# Designing a minibinder for a bacterial MmcQ-like protein

Our target is a bacterial MmcQ-like protein.

Target sequence: MDFQQLRRYCLAKPGAIEDFPFGDDTHVIKVGGKMFALLTEKEQIPHISLKGEPEFSELLRAQYDAVKPGYHLNKRHWNTAEMDGSLPEEEVKGWIDLSYQLVVKGLKKAVRDELLM

Starting binder sequence: GLTAKERQEIADKMIKKAVKELGPFAAMQFMSIADSDYPSPEARMDDAVKAAKKYGLTPKERRMFFEVTVLLAADDDNLPELEAAFEKAMKQ

Computed backbone of the complex, before any changes:
């Protein structure tokens, strides 16, 4: 997946919005005011940072060389995936889905109910 | 009390200020601490203290960023516990 494909996949999630709180080079994708994906591009290689359950995040880092602890993010919950061609596309989509679901699960009921309407 | 939307609007303004005064990487790491689930308010603020030390924050900068962390992480149910953890973290 290239940068725009990743970006479009993230933004297709219900209630997803794009923001640039840290500068124009970092695309922060939020739902209910909370981050679920950060997208950057370095030397034409996309990097996507995603939230996960801590144990799952560790498992991914052990399985894939291109998955590292989240760069400039808390390392407990966040991984950064380098989209260097070594990662299975369907797995990355699944990781985006899981990050989105985890963030939505943590939203207040009223905010979550608005998304599901 | 403030709604979640109102809290987010205030926090967004404070994040912009934090990026300007502390830099984007410090602000990004602290926002990720605020936005994530921790087993306790103390565990969250312990990570915030570690990040403050990593980026060499002054006491004034540390207070500003811990306030942003509280605003982003707070809700009506957790605010008293989170404020107590905040004050303890400021003494470290």

All the structures and effects we discuss are a model's predictions, not measurements, and real binding may differ.

## 1. Q29H

With Q29H, in the binder's second helix, predicted binding improves. The glutamine makes a backbone-to-backbone hydrogen bond with target H72 and rests against H72 and L73. Histidine keeps all of this and also touches target N74, so its flat ring may cover this loop more fully. This design becomes our template, the sequence on which we make further mutations.

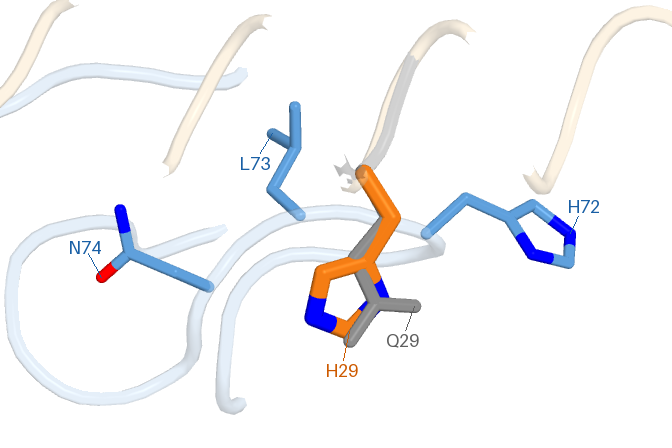
Q29H beside target H72, L73 and N74, with the old side chain gray, the new one orange and target residues blue. In every panel, a dashed line is a polar contact in that particular model; the text follows the consensus of the predictions, so the two can differ.

## 2. M28I

The predicted effect of M28I, one position earlier, is negative. Methionine touches target F22, L38, H72 and L73, while isoleucine reaches only F22 and L73. Both are hydrophobic, so the likely difference is shape: a long, flexible chain can go where a shorter, branched one cannot. We keep M28.

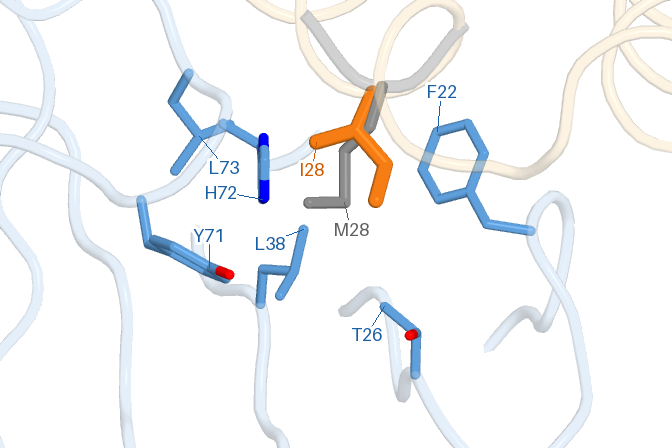
M28I with target F22, T26, L38, Y71, H72 and L73.

## 3. D37N

Per the model, D37N probably enhances recognition of the target. This position, in the loop after helix 2, hydrogen-bonds through its backbone to target H77 both before and after, so its own contacts don't explain the gain. Elsewhere, binder D47 forms a salt bridge with target R76, and binder M28 slips off target L38. Removing the charge may subtly reposition the loop. N37 joins H29 in the template.

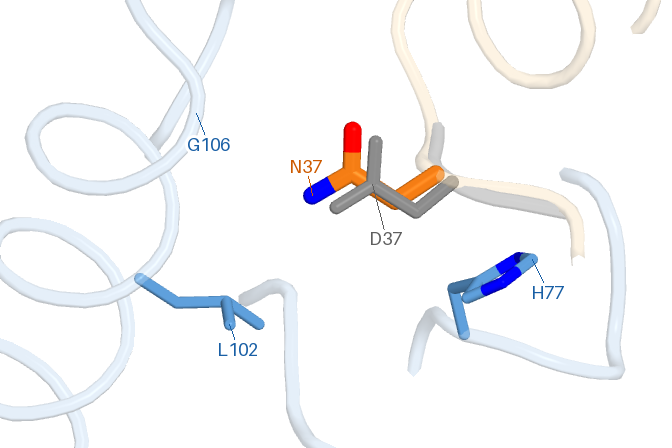
D37N with target H77, L102 and G106.

## 4. S32D and D35E

When S32D and D35E enter helix 2 together, predicted binding suffers badly. Like the serine, D32 lies against target L73 and W78 and bonds to the backbone of N74. It adds a hydrogen bond to W78, but its own backbone no longer bonds to N74. At position 35, glutamate gains a backbone hydrogen bond to target K34 and packs against M35, yet gives up aspartate's salt bridge with K34 and backbone bond to K51.

Binder M28 and H29 also lose hold of target L73. Bulkier side chains may be pushing the helix out of place, though we can't assign the loss to either mutation. Neither is kept.

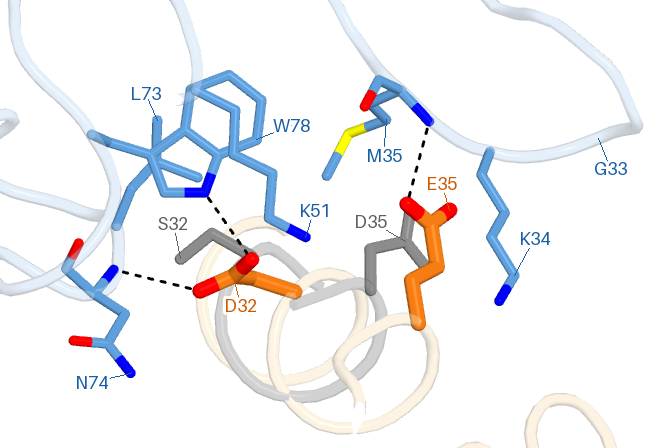
S32D and D35E with target G33, K34, M35, K51, L73, N74 and W78.

## 5. F25T

The computed effect of F25T, near the start of helix 2, is negative. Phenylalanine lies against target H72, and threonine still touches it. A small polar side chain, however, presumably offers the histidine less than a broad aromatic face does. The template retains F25.

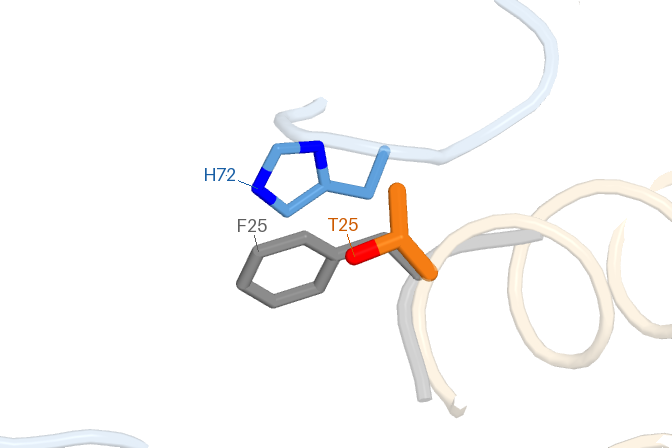
F25T next to target H72.

## 6. F25V

Per the model, F25V probably impairs recognition too. Valine is about the size of threonine but has no hydroxyl, and it also stays in contact with target H72. So being nonpolar isn't enough here, which suggests that the size or shape of the ring matters. We set valine aside.

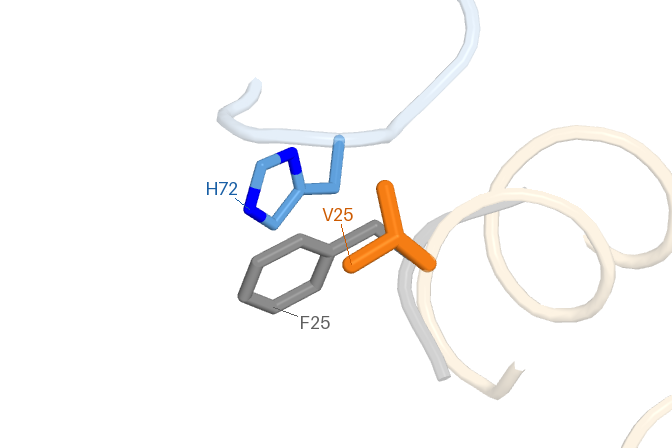
F25V next to target H72.

## 7. I33W

As for I33W, in helix 2, predicted binding suffers severely. Isoleucine only grazes target N74, whereas tryptophan presses against it. That sounds useful, but look at the binder's neighboring residues: H29 loses its contact with N74, and S32 its backbone hydrogen bond to it. The large indole may crowd a loop that already fits well. I33 stays.

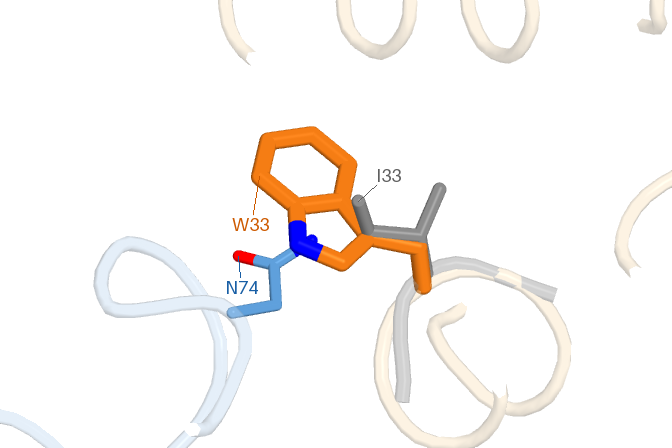
I33W next to target N74.

## 8. S36Y

The expected effect of S36Y, just past helix 2, is negative. Serine touches target H77 and hydrogen-bonds to N74 and W78. Tyrosine rests against K51 and H77 but makes neither bond. Next door, binder D35 loses its salt bridge with target K34 and its backbone bond to K51. Both side chains carry a hydroxyl, but apparently only the short one puts it in a useful place. We stay with serine.

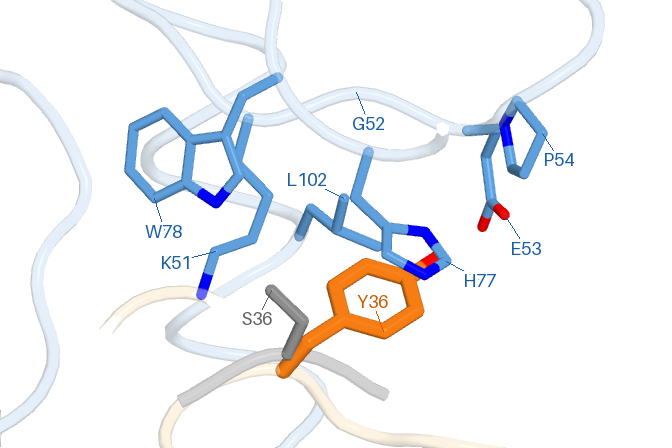
S36Y with target K51, G52, E53, P54, H77, W78 and L102.

## 9. Y38L

Per the model, Y38L, in the same loop, probably impairs recognition. Leucine packs against target R76 and H77, just as tyrosine does. Yet target N74 loses its contact with binder H29 and hydrogen bonds from S32 and S36. A flat ring suits arginine and histidine partners, and it may also steady the surrounding interface. The template keeps its tyrosine.

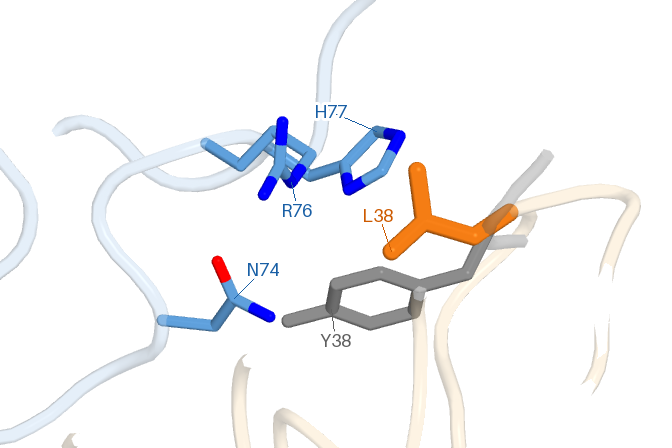
Y38L with target N74, R76 and H77.

## 10. M28Q and H29V

With M28Q and H29V together in helix 2, predicted binding suffers. Glutamine keeps target F22 but trades L73 for H72, bringing a polar amide into largely hydrophobic surroundings. Valine preserves the backbone bond to target H72 and the packing on H72 and L73, but falls short of N74, the contact that histidine added. Either mutation could be responsible, and we carry neither forward.

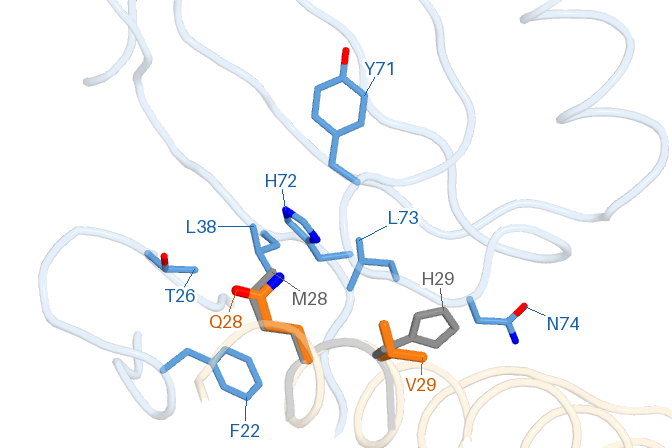
M28Q and H29V with target F22, T26, L38, Y71, H72, L73 and N74.

## 11. Y38Q

The predicted effect of Y38Q is strongly negative. Where tyrosine sits against target R76 and H77, glutamine hardly reaches them, and the same links to target N74 disappear as with leucine. We can infer an order for this loop position: the aromatic ring does best, an aliphatic side chain recovers part of the benefit, and a flexible polar one does worst. Y38 remains.

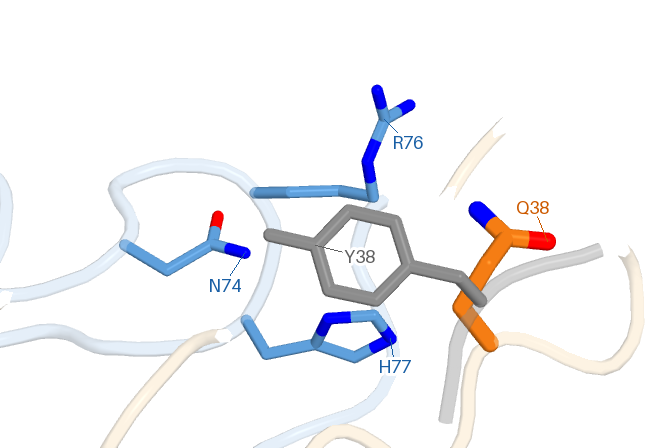
Y38Q with target N74, R76 and H77.

## 12. I15L and A27S

Per the model, I15L with A27S probably leaves recognition about as it was. Both positions face target F22, one from helix 1 and the other from helix 2. Serine keeps alanine's contact, while leucine loses isoleucine's. Farther away, binder D77 gains a salt bridge with target K108, and S32 loses its backbone bond to N74. These changes may be minor or may cancel. The template is unchanged.

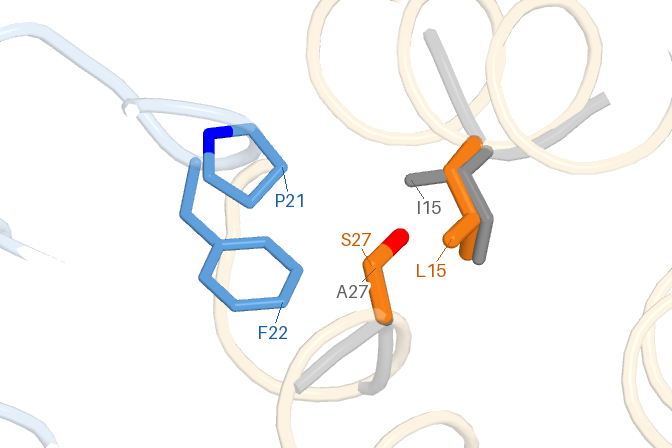
I15L and A27S with target P21 and F22.

## 13. M31N

Turning to M31N, in helix 2, predicted binding suffers greatly. Methionine spans target F22 and M35, while the shorter, polar asparagine touches only F22. Binder H29 and S32 also loosen their grip on target N74. We have probably removed a hydrophobic anchor and left an amide where it is hard to satisfy. We keep M31.

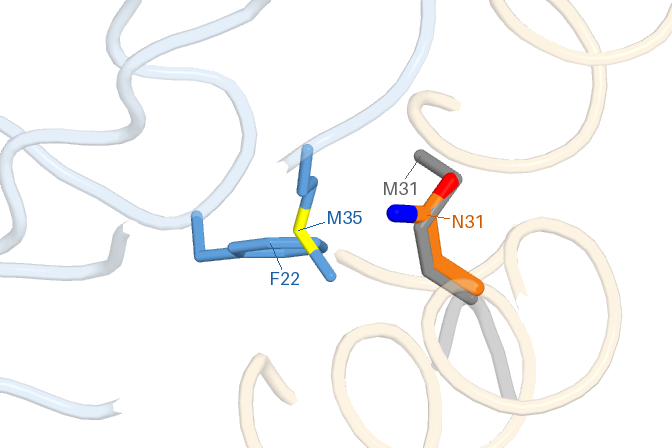
M31N with target F22 and M35.

## 14. M28F

The modelled effect of M28F is sharply negative. In the template, methionine nestles against target F22 and L73. With phenylalanine, the model can't place the binder reliably, so we have no new contacts to interpret. The rigid ring may simply not fit. Together with the isoleucine result, this suggests that position 28 depends on methionine's slender, adaptable shape, and the template retains it.

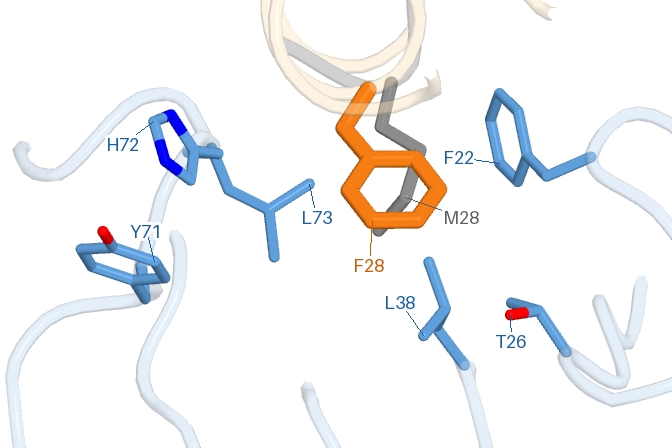
M28F with target F22, T26, L38, Y71, H72 and L73.

## 15. F25K

Per the model, F25K probably impairs recognition. Lysine still lies against target H72, and binder M28 even gains contact with target L38 and H72. But a long, charged chain does not replace phenylalanine, just as threonine and valine did not. The simplest inference is that the histidine favors an aromatic partner. F25 stays.

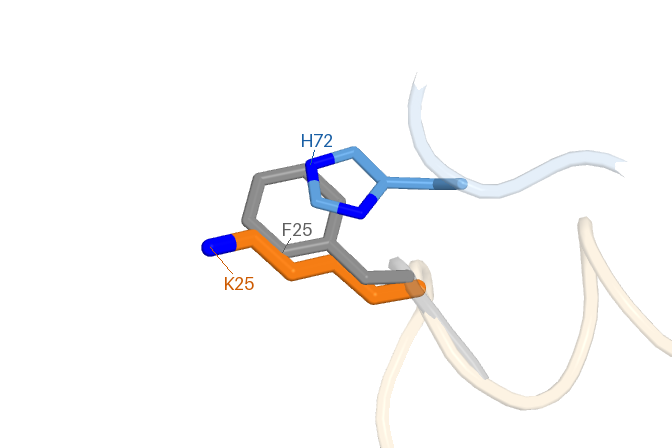
F25K next to target H72.

## 16. D12E and A27P

On combining D12E and A27P, predicted binding improves. In helix 1, aspartate has no lasting contact with the target, while glutamate, one carbon longer, forms a salt bridge with target K30. Proline keeps alanine's contact with target F22 and sits early in helix 2, where its rigid ring is more easily tolerated than in mid-helix.

Binder Q8 now touches target G33 and hydrogen-bonds to its backbone, and M28 regains target L38, though Y38 leaves target R76. The salt bridge is an appealing explanation, but we haven't seen either mutation alone. Both enter the template.

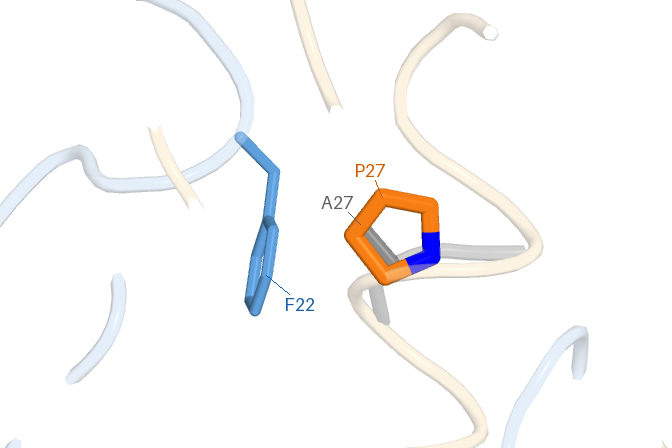
A27P next to target F22.

## 17. E67M

The predicted effect of E67M, in helix 4, is essentially neutral. Neither side chain makes a sustained contact with the target, which probably explains the indifference. Binder N37 picks up a hydrogen bond to target K51, and binder D77 a salt bridge with K108, without a clear benefit. We keep E67.

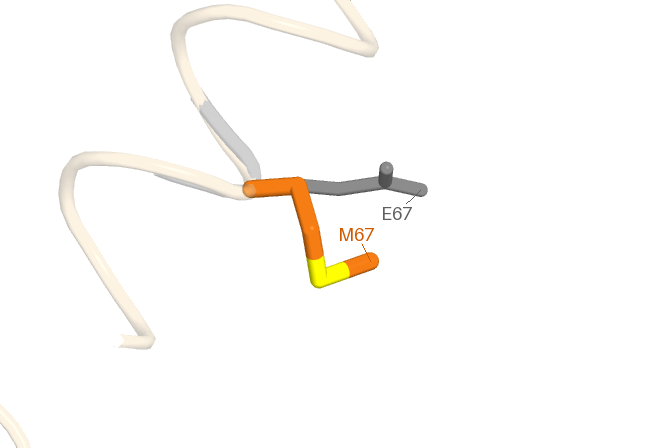
E67M, with no target residue near enough to be drawn.

## What the predictions favor

The best design overall is design 16, carrying D12E, A27P, Q29H and D37N. It is predicted to bind far better than the starting sequence, and the model is confident of its interface.

Final binder sequence: GLTAKERQEIAEKMIKKAVKELGPFAPMHFMSIADSNYPSPEARMDDAVKAAKKYGLTPKERRMFFEVTVLLAADDDNLPELEAAFEKAMKQ

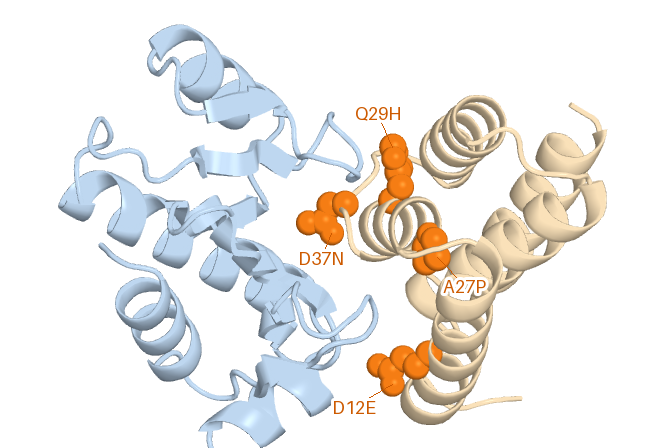
The final complex, with the target pale blue, the binder pale orange and side chains that differ from the start as orange spheres.

So what does this target want? The predictions favor an interface carried by helix 2 and the loop after it. Against the hydrophobic surface formed by target F22, M35, L38 and L73, they favor flexible methionines at binder positions 28 and 31. Binder I15, V19, P24 and P27 complete the cover around F22.

Along the target loop from H72 to H77, they favor rings: phenylalanine at binder position 25 against H72, histidine at 29 reaching N74, and tyrosine at 38 against H77. Between these, short polar side chains appear to fit best, with binder S32 and S36 bonding to target N74 and binder D35 pairing with target K34. Position 37 prefers neutral asparagine to aspartate. Around the edge, binder E12, D47 and D75 meet target K30, R76 and K108, although their individual contributions are untested.

The predictions argue against bulky aromatics at binder positions 28, 33 and 36, against shortening either methionine, against enlarging 32 and 35 together, and against removing the rings at 25 and 38. An added contact is most promising when it leaves the existing fit around target N74 intact.